Interviewer: The target is a DUF4258 domain-containing protein from Rugosimonospora, possibly just one domain of it: MRRHRRMVGNIIQERLARLSELSRSELEQQLGLPAEHLVMGEDQRPYLMTSVLMRRPDGSIWAHVYVATGGWDEVEPVIRSAALIR

The starting binder is a nanobody, numbered sequentially along its chain: QVQLVESGGGSVQAGGSLRLSCAASGNIFSFQEVGWFRQGPGKEREGVASILPTFRYPYYTDSVKGRFTISQDNAKNTIYLQMNSLKPEDTAMYFCAGIGRDWYLKSPRERFGYWGRGTQVTVSS

Here is the predicted structure of the unmutated complex.
């Protein structure tokens, strides 16, 4: 369980790092447009990663990332959110 | 709007088997992930098993691996949970739940946007 969740967390962090490299203009072009990526984990299983960029009322841009089959530990799916632009 | 309805619960002696069904009223492929939670008396709700309808890839919590099998029947828009070698610890209300492809429109604190009413499983020693 813990190795699986750590592996999924690394997949999410790689996606967030790529998104953080984009310019404000590039991020704004992707607002509200979900992106799907099939990622092979270290366990040789596919993981469907879906990410979307959303603007908050304060003007910040946030990424929301969900990894399907990332585990249902303690009844929570693996969904992470991070600010990309404040 | 898709609804999830569980059935197949009941009482069984330890070592027995039950098969739960989760019927979707609409297109099961509107879900990114569908699966089962359970909640025993006085316990927190916990995940049991899930499946990706598009890829048919299952996931199981450690306590049920090797005993439970999740599967899907696309023609019936139904997810099954085959529960073998049941133990008294498996006694719980079992809920079918799903994450729609529209999950990002919901609060990050919402775990699953779709839930059934539950079906009781009781395992006696």
């Amino acid at each position: 369980m813990r190795r699986h969740r750590r592996m999924v967390g690394n997949i999410i962090q790689e996606r967030l790092a790529r998104l953080s490299e984009l310019s404000r203009s590039e991020l704004e072009q992707q607002l509200g447009l979900p992106a799907e990526h099939l990622v092979m984990g270290e366990d040789q299983r596919p993981y469907l990663m879906t990410s979307v960029l959303m603007r908050r009322p304060d003007g910040s841009i946030w990424a929301h990332v969900y990894v399907a089959t990332g585990g249902w530990d303690e009844v929570e799916p693996v969904i992470r959110s991070a600010a990309l632009i404040r | 709007q898709v609804q999830l309805v569980e059935s197949g619960g009941g009482s069984v002696q330890a070592g027995g088997s039950l098969r739960l069904s989760c019927a979707a009223s609409g297109n099961i492929f509107s879900f990114q992930e569908v699966g089962w939670f359970r909640q025993g008396p006085g316990k927190e709700r916990e995940g049991v098993a899930s499946i990706l309808p598009t890829f048919r890839y299952p996931y199981y919590t450690d306590s049920v691996k090797g005993r439970f099998t999740i599967s899907q029947d696309n023609a019936k828009n139904t997810i099954y949970l085959q529960m073998n070698s049941l133990k008294p610890e498996d006694t719980a209300m079992y809920f079918c739940a799903g994450i729609g492809r529209d999950w990002y429109l919901k609060s990050p604190r919402e775990r699953f946007g779709y839930w059934g009413r539950g079906t009781q499983v009781t395992v006696s020693s």

Designer: All structures and binding effects here come from computation, not from measurement.

Interviewer: Take Leu52Tyr in the binder's CDR2, with Arg101Gln and Arg111Ile in CDR3. Leu52 rests on the target's Ala68 and Thr69, Arg101 forms a salt bridge with its Glu36, and Arg111 grazes its Pro77. Is predicted binding lower or higher afterwards?

Designer: Lower, and the variant cannot be placed reliably on the target. Neutral glutamine cannot keep the salt bridge, which may matter, but the edits come together and none can be singled out. The starting design remains the parent, meaning the best so far.

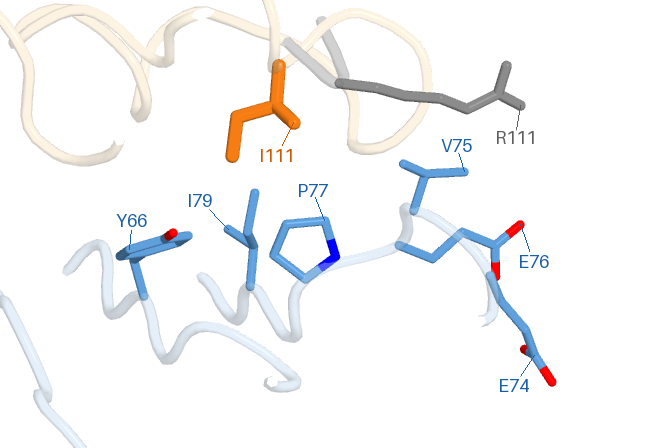
Arg111Ile near target Val75, Glu76, Pro77 and Ile79, with the old side chain gray, the new one orange and target residues blue. Throughout, dashed lines are the polar contacts of just the one model drawn; the text counts only contacts that most of the models share.

Interviewer: Gln32 in CDR1 hydrogen-bonds to target Thr50 and lies against Tyr66, while Tyr59 in CDR2 covers target Gly71. Do Gln32Lys and Tyr59Thr disrupt the modelled association?

Designer: Yes, and no dependable binding arrangement emerges. Lysine brings a charge to an uncharged patch, and threonine lacks the ring's reach. Either could be responsible.

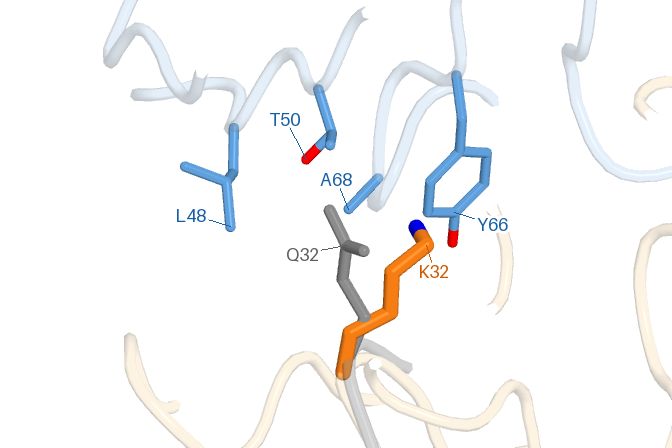
Gln32Lys overlaid on the parent's pose, near target Leu48, Thr50, Tyr66 and Ala68.

Interviewer: Ser50 in CDR2 sits against the target's Trp72. How does Ser50Gly affect the computed thermodynamic favourability of binding?

Designer: It goes down, and the binder's placement becomes uncertain. Glycine probably removes a small supporting surface for the tryptophan, and it may loosen the backbone too.

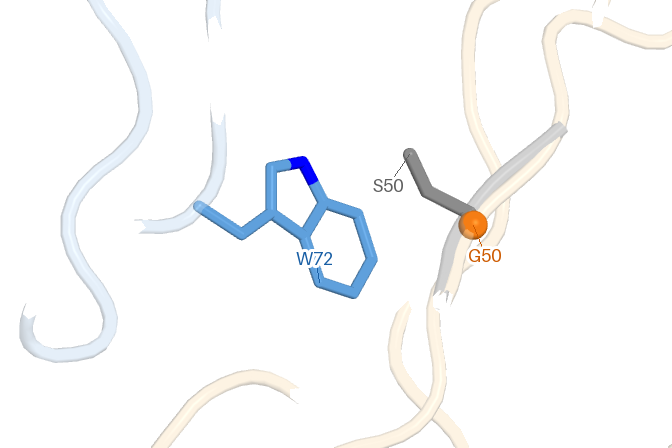
Ser50Gly overlaid on the parent's pose, beside target Trp72.

Interviewer: Is predicted binding lower or higher after Leu52Tyr alone, replacing the leucine that meets target Ala68 and Thr69?

Designer: Neither; essentially the same, so the parent stays. The binder shifts, and the tyrosine contacts target Leu38 and Gly70 and hydrogen-bonds to the Gly71 backbone. Other contacts form nearby, but the binder's Gln32 and Glu33 lose their hold on target Tyr66, so gains and losses seem to cancel. This edit alone therefore does not explain the earlier triple variant.

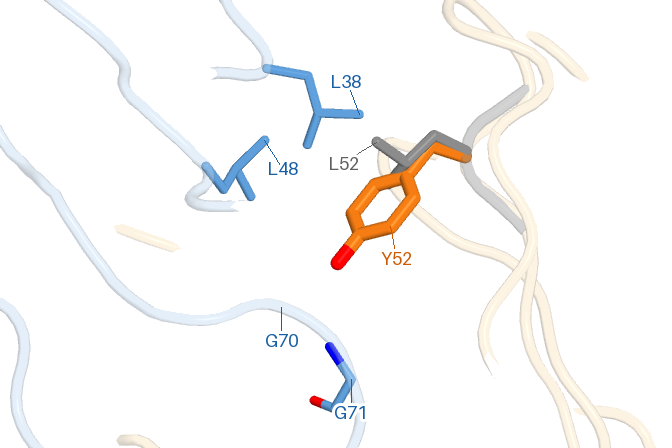
Leu52Tyr near target Leu38, Leu48, Gly70 and Gly71, with the parent overlaid on the new pose.

Interviewer: Pro108 in CDR3 has no lasting contact with the target. Does Pro108His disrupt the predicted association?

Designer: No, association is essentially unaffected. Histidine finds no stable partner either, which probably explains the indifference. Proline stays.

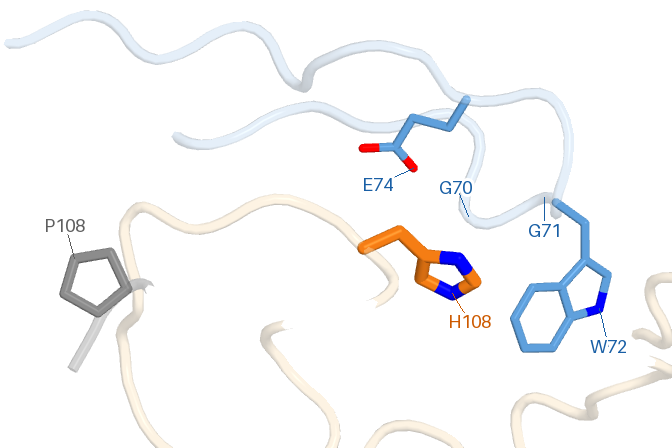
Pro108His with target Gly70, Gly71, Trp72 and Glu74, with the parent overlaid on the new pose.

Interviewer: Now Ser50Lys, Tyr59Arg and Tyr104His. The serine touches target Trp72, Tyr59 touches Gly71, and Tyr104 in CDR3 touches Pro34 and Val52. What happens to the computed favourability of binding?

Designer: It goes down, with no trustworthy pose. Long cationic side chains arrive at uncharged contacts, and a smaller, more polar ring faces a nonpolar patch. Each is a plausible cost, but they cannot be separated.

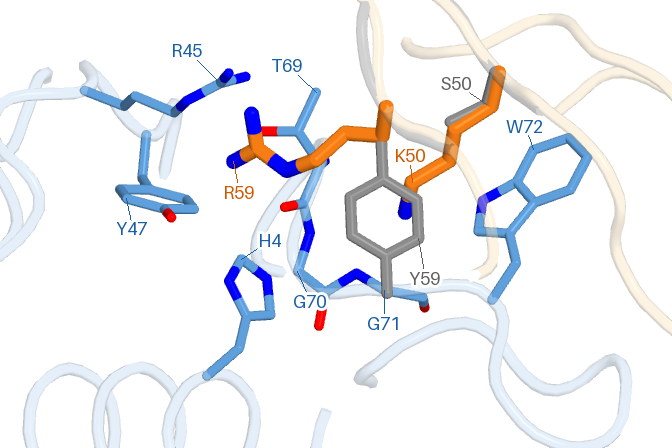
Tyr59Arg and Ser50Lys overlaid on the parent's pose, near target Arg45, Tyr47, Gly71 and Trp72.

Interviewer: Is predicted binding lower or higher after Ser50Glu, again at the serine against target Trp72?

Designer: Lower, and the complex is poorly defined. Glutamate may be too large and too costly to bury here. Since glycine also loses ground, I infer that the site wants a small, neutral side chain.

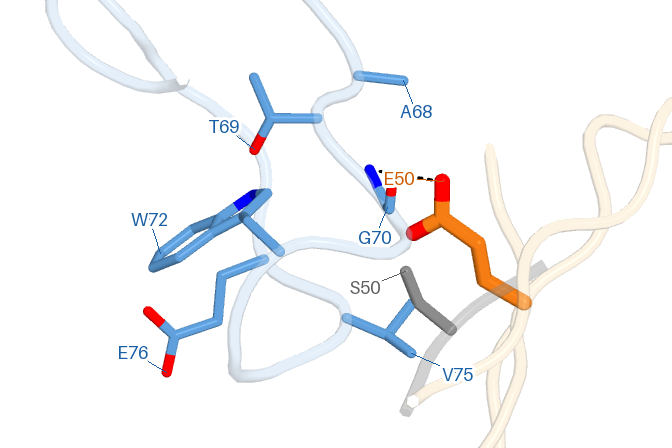
Ser50Glu near target Ala68, Thr69, Trp72, Val75 and Glu76.

Interviewer: Gly35 in CDR1 only brushes target Trp72. Does Gly35His disrupt association in the model?

Designer: Yes, and the binder has no convincing placement. The glycine's value may be the room it leaves, since a histidine ring could crowd the tryptophan or the binder's own neighbouring residues.

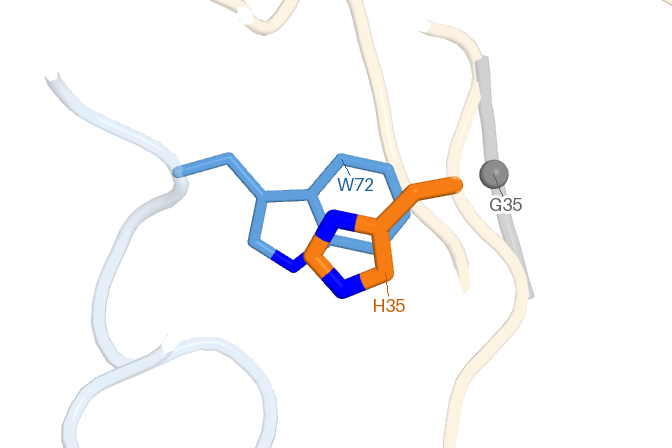
Gly35His overlaid on the parent's pose, beside target Trp72.

Interviewer: How does Leu52Lys, at the contact with target Ala68 and Thr69, affect the predicted favourability of binding?

Designer: It goes down sharply, leaving no reliable pose. Tyrosine is tolerated here, so bulk alone is an unlikely cause. More probably, lysine's charge loses contact with water and finds no compensating partner.

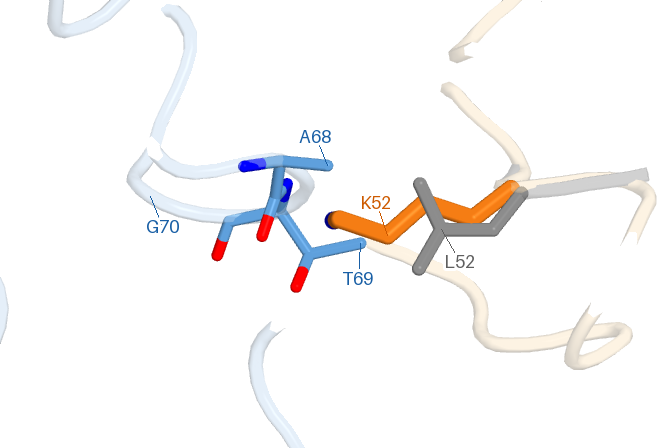
Leu52Lys overlaid on the parent's pose, near target Ala68, Thr69 and Gly70.

Interviewer: Glu33 in CDR1 hydrogen-bonds to target Tyr66, Trp72 and the Thr69 backbone, and also leans on Trp72. Arg109 in CDR3 has no persistent contact. Is predicted binding lower or higher after Glu33Gln with Arg109Gly?

Designer: Higher, and this becomes the parent. The pose shifts: Gln33 lies against target Tyr66, keeps that hydrogen bond, and bonds to the backbone of Ala68 and Val75. The binder's Ser50 also bonds to the Val75 backbone, and its Phe37 moves from Trp72 and Val75 to Glu76. An amide can donate hydrogen bonds to backbone carbonyls, which a charged glutamate cannot, so it may suit this loop better. Gly109 makes no lasting contact, but an indirect contribution remains possible.

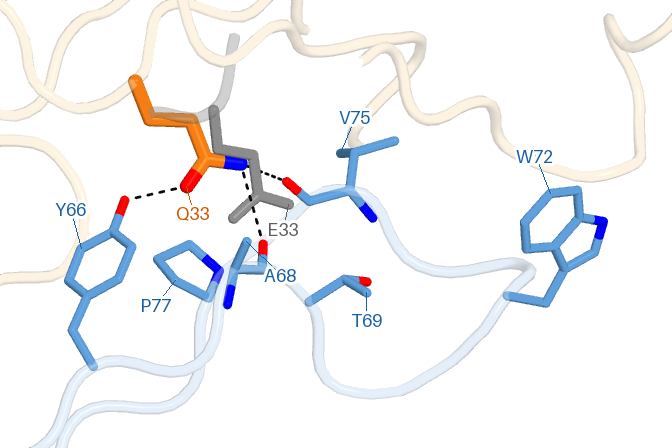
Glu33Gln among target Tyr66, Ala68, Thr69, Trp72 and Val75.

Interviewer: In this parent, Leu52 nestles against target Leu48 and Ala68. Does Leu52Met disrupt the modelled association?

Designer: Yes. The binder adopts a different pose, with methionine against target Leu38 and Gly70. Hydrophobicity alone seems insufficient, and leucine's branched shape may hold this parent's arrangement better.

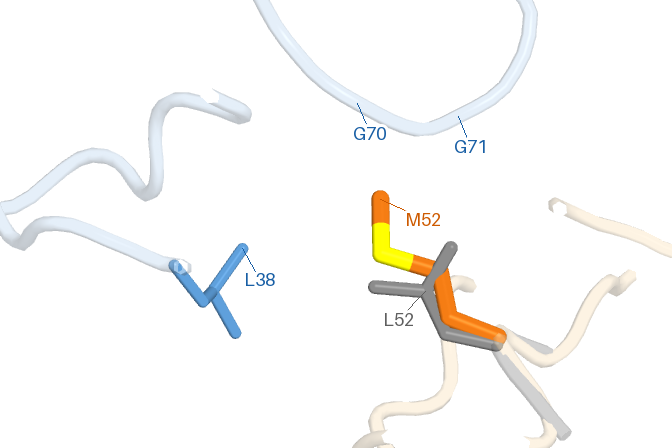
Leu52Met near target Leu38, Gly70 and Gly71, with the parent overlaid on the new pose.

Interviewer: Consider Leu52Asn, Tyr57Arg and Glu110Ser. Leu52 and its CDR2 neighbour Tyr57 both touch target Leu48, the leucine also meets Ala68, and Glu110 in CDR3 has no regular partner. How is computed favourability affected?

Designer: It falls a long way, and no credible pose remains. Putting polar and charged groups around target Leu48 probably spoils a nonpolar contact, though the individual effects are unknown.

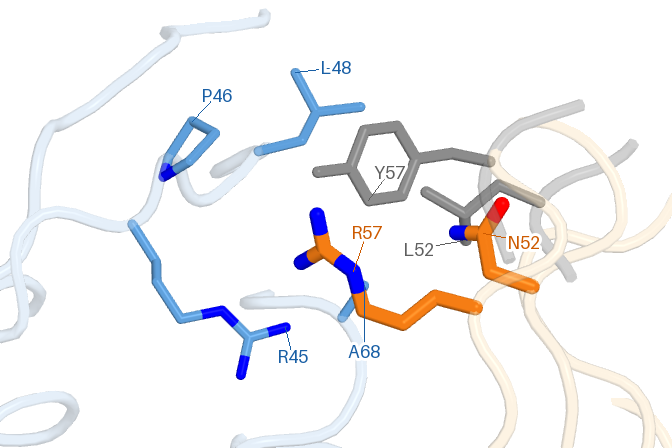
Leu52Asn and Tyr57Arg near target Arg45, Pro46, Leu48 and Ala68.

Interviewer: Is predicted binding lower or higher after Tyr57Thr alone, removing the ring that lies on target Leu48?

Designer: Much lower. Threonine only skims target Pro46. The binder's Phe55 loses Glu36 and its Tyr59 loses Ala68, although its Arg101 regains the Glu36 salt bridge. In this parent, the ring seems to help seat CDR2.

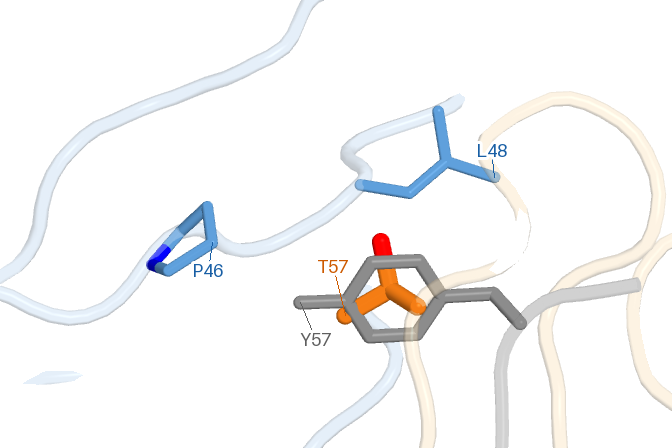
Tyr57Thr near target Pro46 and Leu48.

Interviewer: Phe112 in CDR3 rests on target Pro77. Does Phe112Trp disrupt the predicted association?

Designer: No, association is promoted, and this is the new parent. Tryptophan keeps Pro77, extends over target Glu76 and hydrogen-bonds to it, while the binder's Gln33 gains contact with Ala68. The indole offers a broader face and an NH donor that phenylalanine lacks, which likely explains this single edit's benefit.

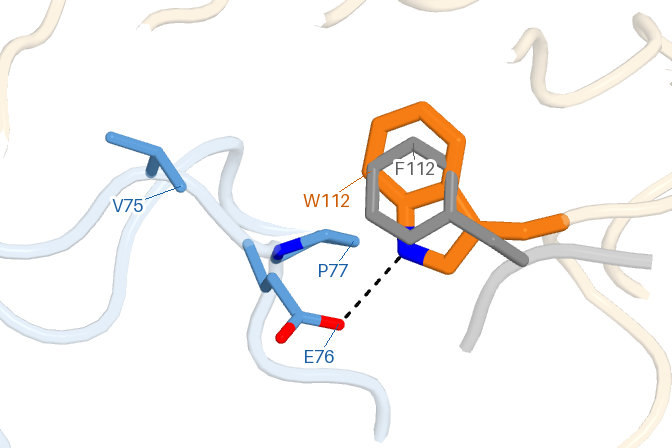
Phe112Trp beside target Val75, Glu76 and Pro77.

Interviewer: Tyr59 now touches target Ala68, Thr69 and Val75. Trp103 in CDR3 spans target Thr50, Val52, His64, Val65, Tyr66 and Ile79. How do Tyr59Leu and Trp103Thr affect the computed favourability of binding?

Designer: It drops steeply, and the binder cannot be placed with confidence. Threonine could hardly cover the strand surface that tryptophan does, so I suspect that edit, but losing the tyrosine may contribute too.

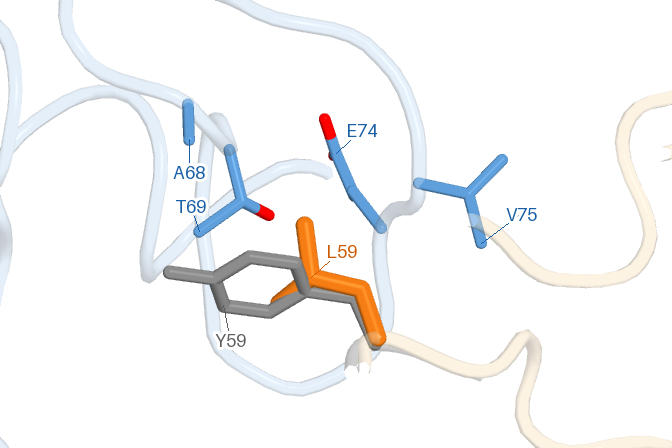
Tyr59Leu overlaid on the parent's pose, near target Ala68, Thr69, Glu74 and Val75.

Interviewer: Next come Phe31Leu, Tyr57Thr and Arg111Val. Phe31 in CDR1 has no sustained contact, Tyr57 now lies on target Pro46, and Arg111 on target Ile79. Is predicted binding lower or higher?

Designer: Higher, so all three carry forward. Leu31 stays out of steady contact, Thr57 meets target Trp72, and Val111 sits against Ile79, joined by the binder's Pro108. Valine is a natural nonpolar partner for isoleucine, but no edit is isolated. Tyr57Thr is very costly in the earlier parent, where the tyrosine touches Leu48 and the threonine does not settle against Trp72, so its effect apparently depends on the pose and accompanying edits.

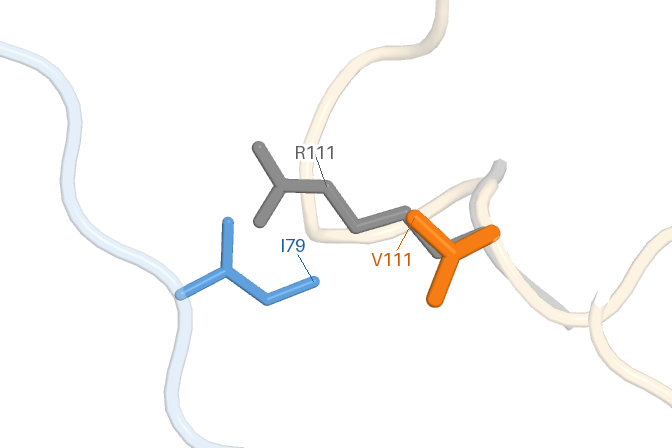
Arg111Val beside target Ile79.

Interviewer: Phe55 in CDR2 contacts target Glu36 and Leu48. Does Phe55Ile disrupt the modelled association?

Designer: No, it is about the same, and the parent stays. Isoleucine keeps Leu48 and gives up Glu36, suggesting that the nonpolar contact is the useful part.

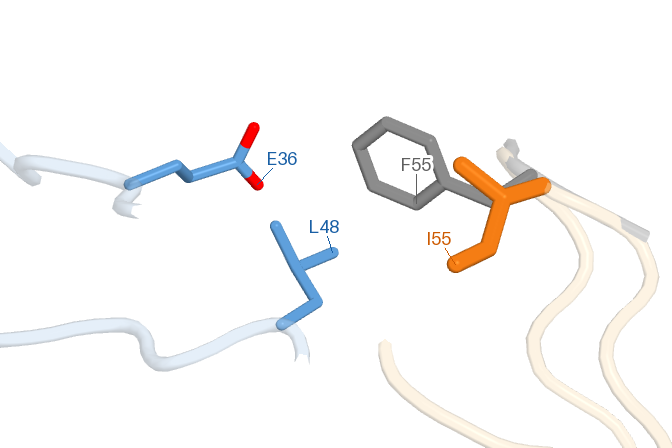
Phe55Ile near target Glu36 and Leu48.

Interviewer: Pro58 in CDR2 lightly touches target Trp72. How does Pro58Ser affect predicted favourability?

Designer: It is essentially unaffected. Serine has no lasting target contact, so that light touch probably contributes little. The edit is not kept.

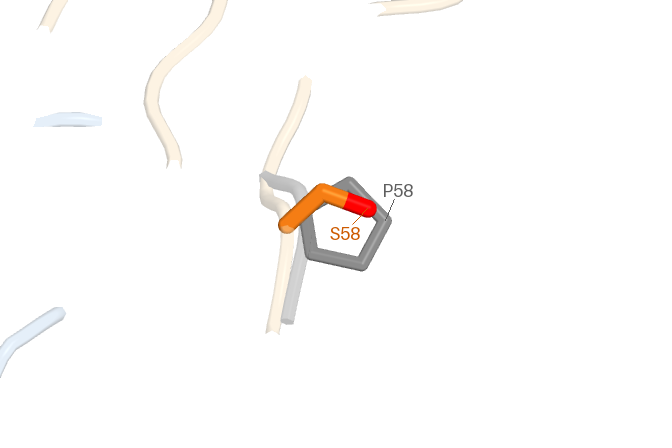
Pro58Ser, with no target residue close enough to be drawn.

Interviewer: Which design comes out best overall?

Designer: The one carrying Phe31Leu, Glu33Gln, Tyr57Thr, Arg109Gly, Arg111Val and Phe112Trp. It is predicted to bind far better than the start, with a confidently modelled interface. Its sequence is: QVQLVESGGGSVQAGGSLRLSCAASGNIFSLQQVGWFRQGPGKEREGVASILPTFRTPYYTDSVKGRFTISQDNAKNTIYLQMNSLKPEDTAMYFCAGIGRDWYLKSPGEVWGYWGRGTQVTVSS

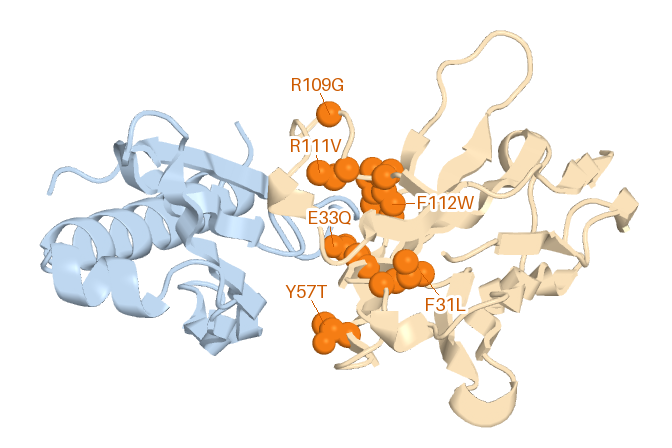
The final complex, with the target pale blue, the binder pale orange and side chains that differ from the start as orange spheres.

Interviewer: What does this target want from a binder?

Designer: The predictions favor broad aromatic and nonpolar coverage of its strands. The binder's Trp103 spans the surface around target His64 and Tyr66, with Tyr104 on Val52 and Met54, Ile99 on Tyr66 and Pro77, and Pro108 and Val111 on Ile79. Tryptophan at binder position 112, which can both cover and hydrogen-bond to target Glu76, is the only gain traced to a single edit.

Along the target's loop from Ala68 to Val75, they favor neutral hydrogen-bonding groups, the binder's Gln33 and small Ser50, flanked by Leu52 and Tyr59. Binder position 55 accepts either phenylalanine or isoleucine against target Leu48, while the choice at 57 depends on context. In the framework, Asp62 forms a salt bridge with target Arg2, though it also lies near the like-charged Asp73, and Lys65 bonds to the Trp72 backbone. Neither is tested by an edit.

The predictions argue against charge at binder positions 50 and 52, glycine at 50, methionine at 52 and bulk at 35. They also discourage giving up the rings at 59 and 103, although that evidence comes only from combined edits.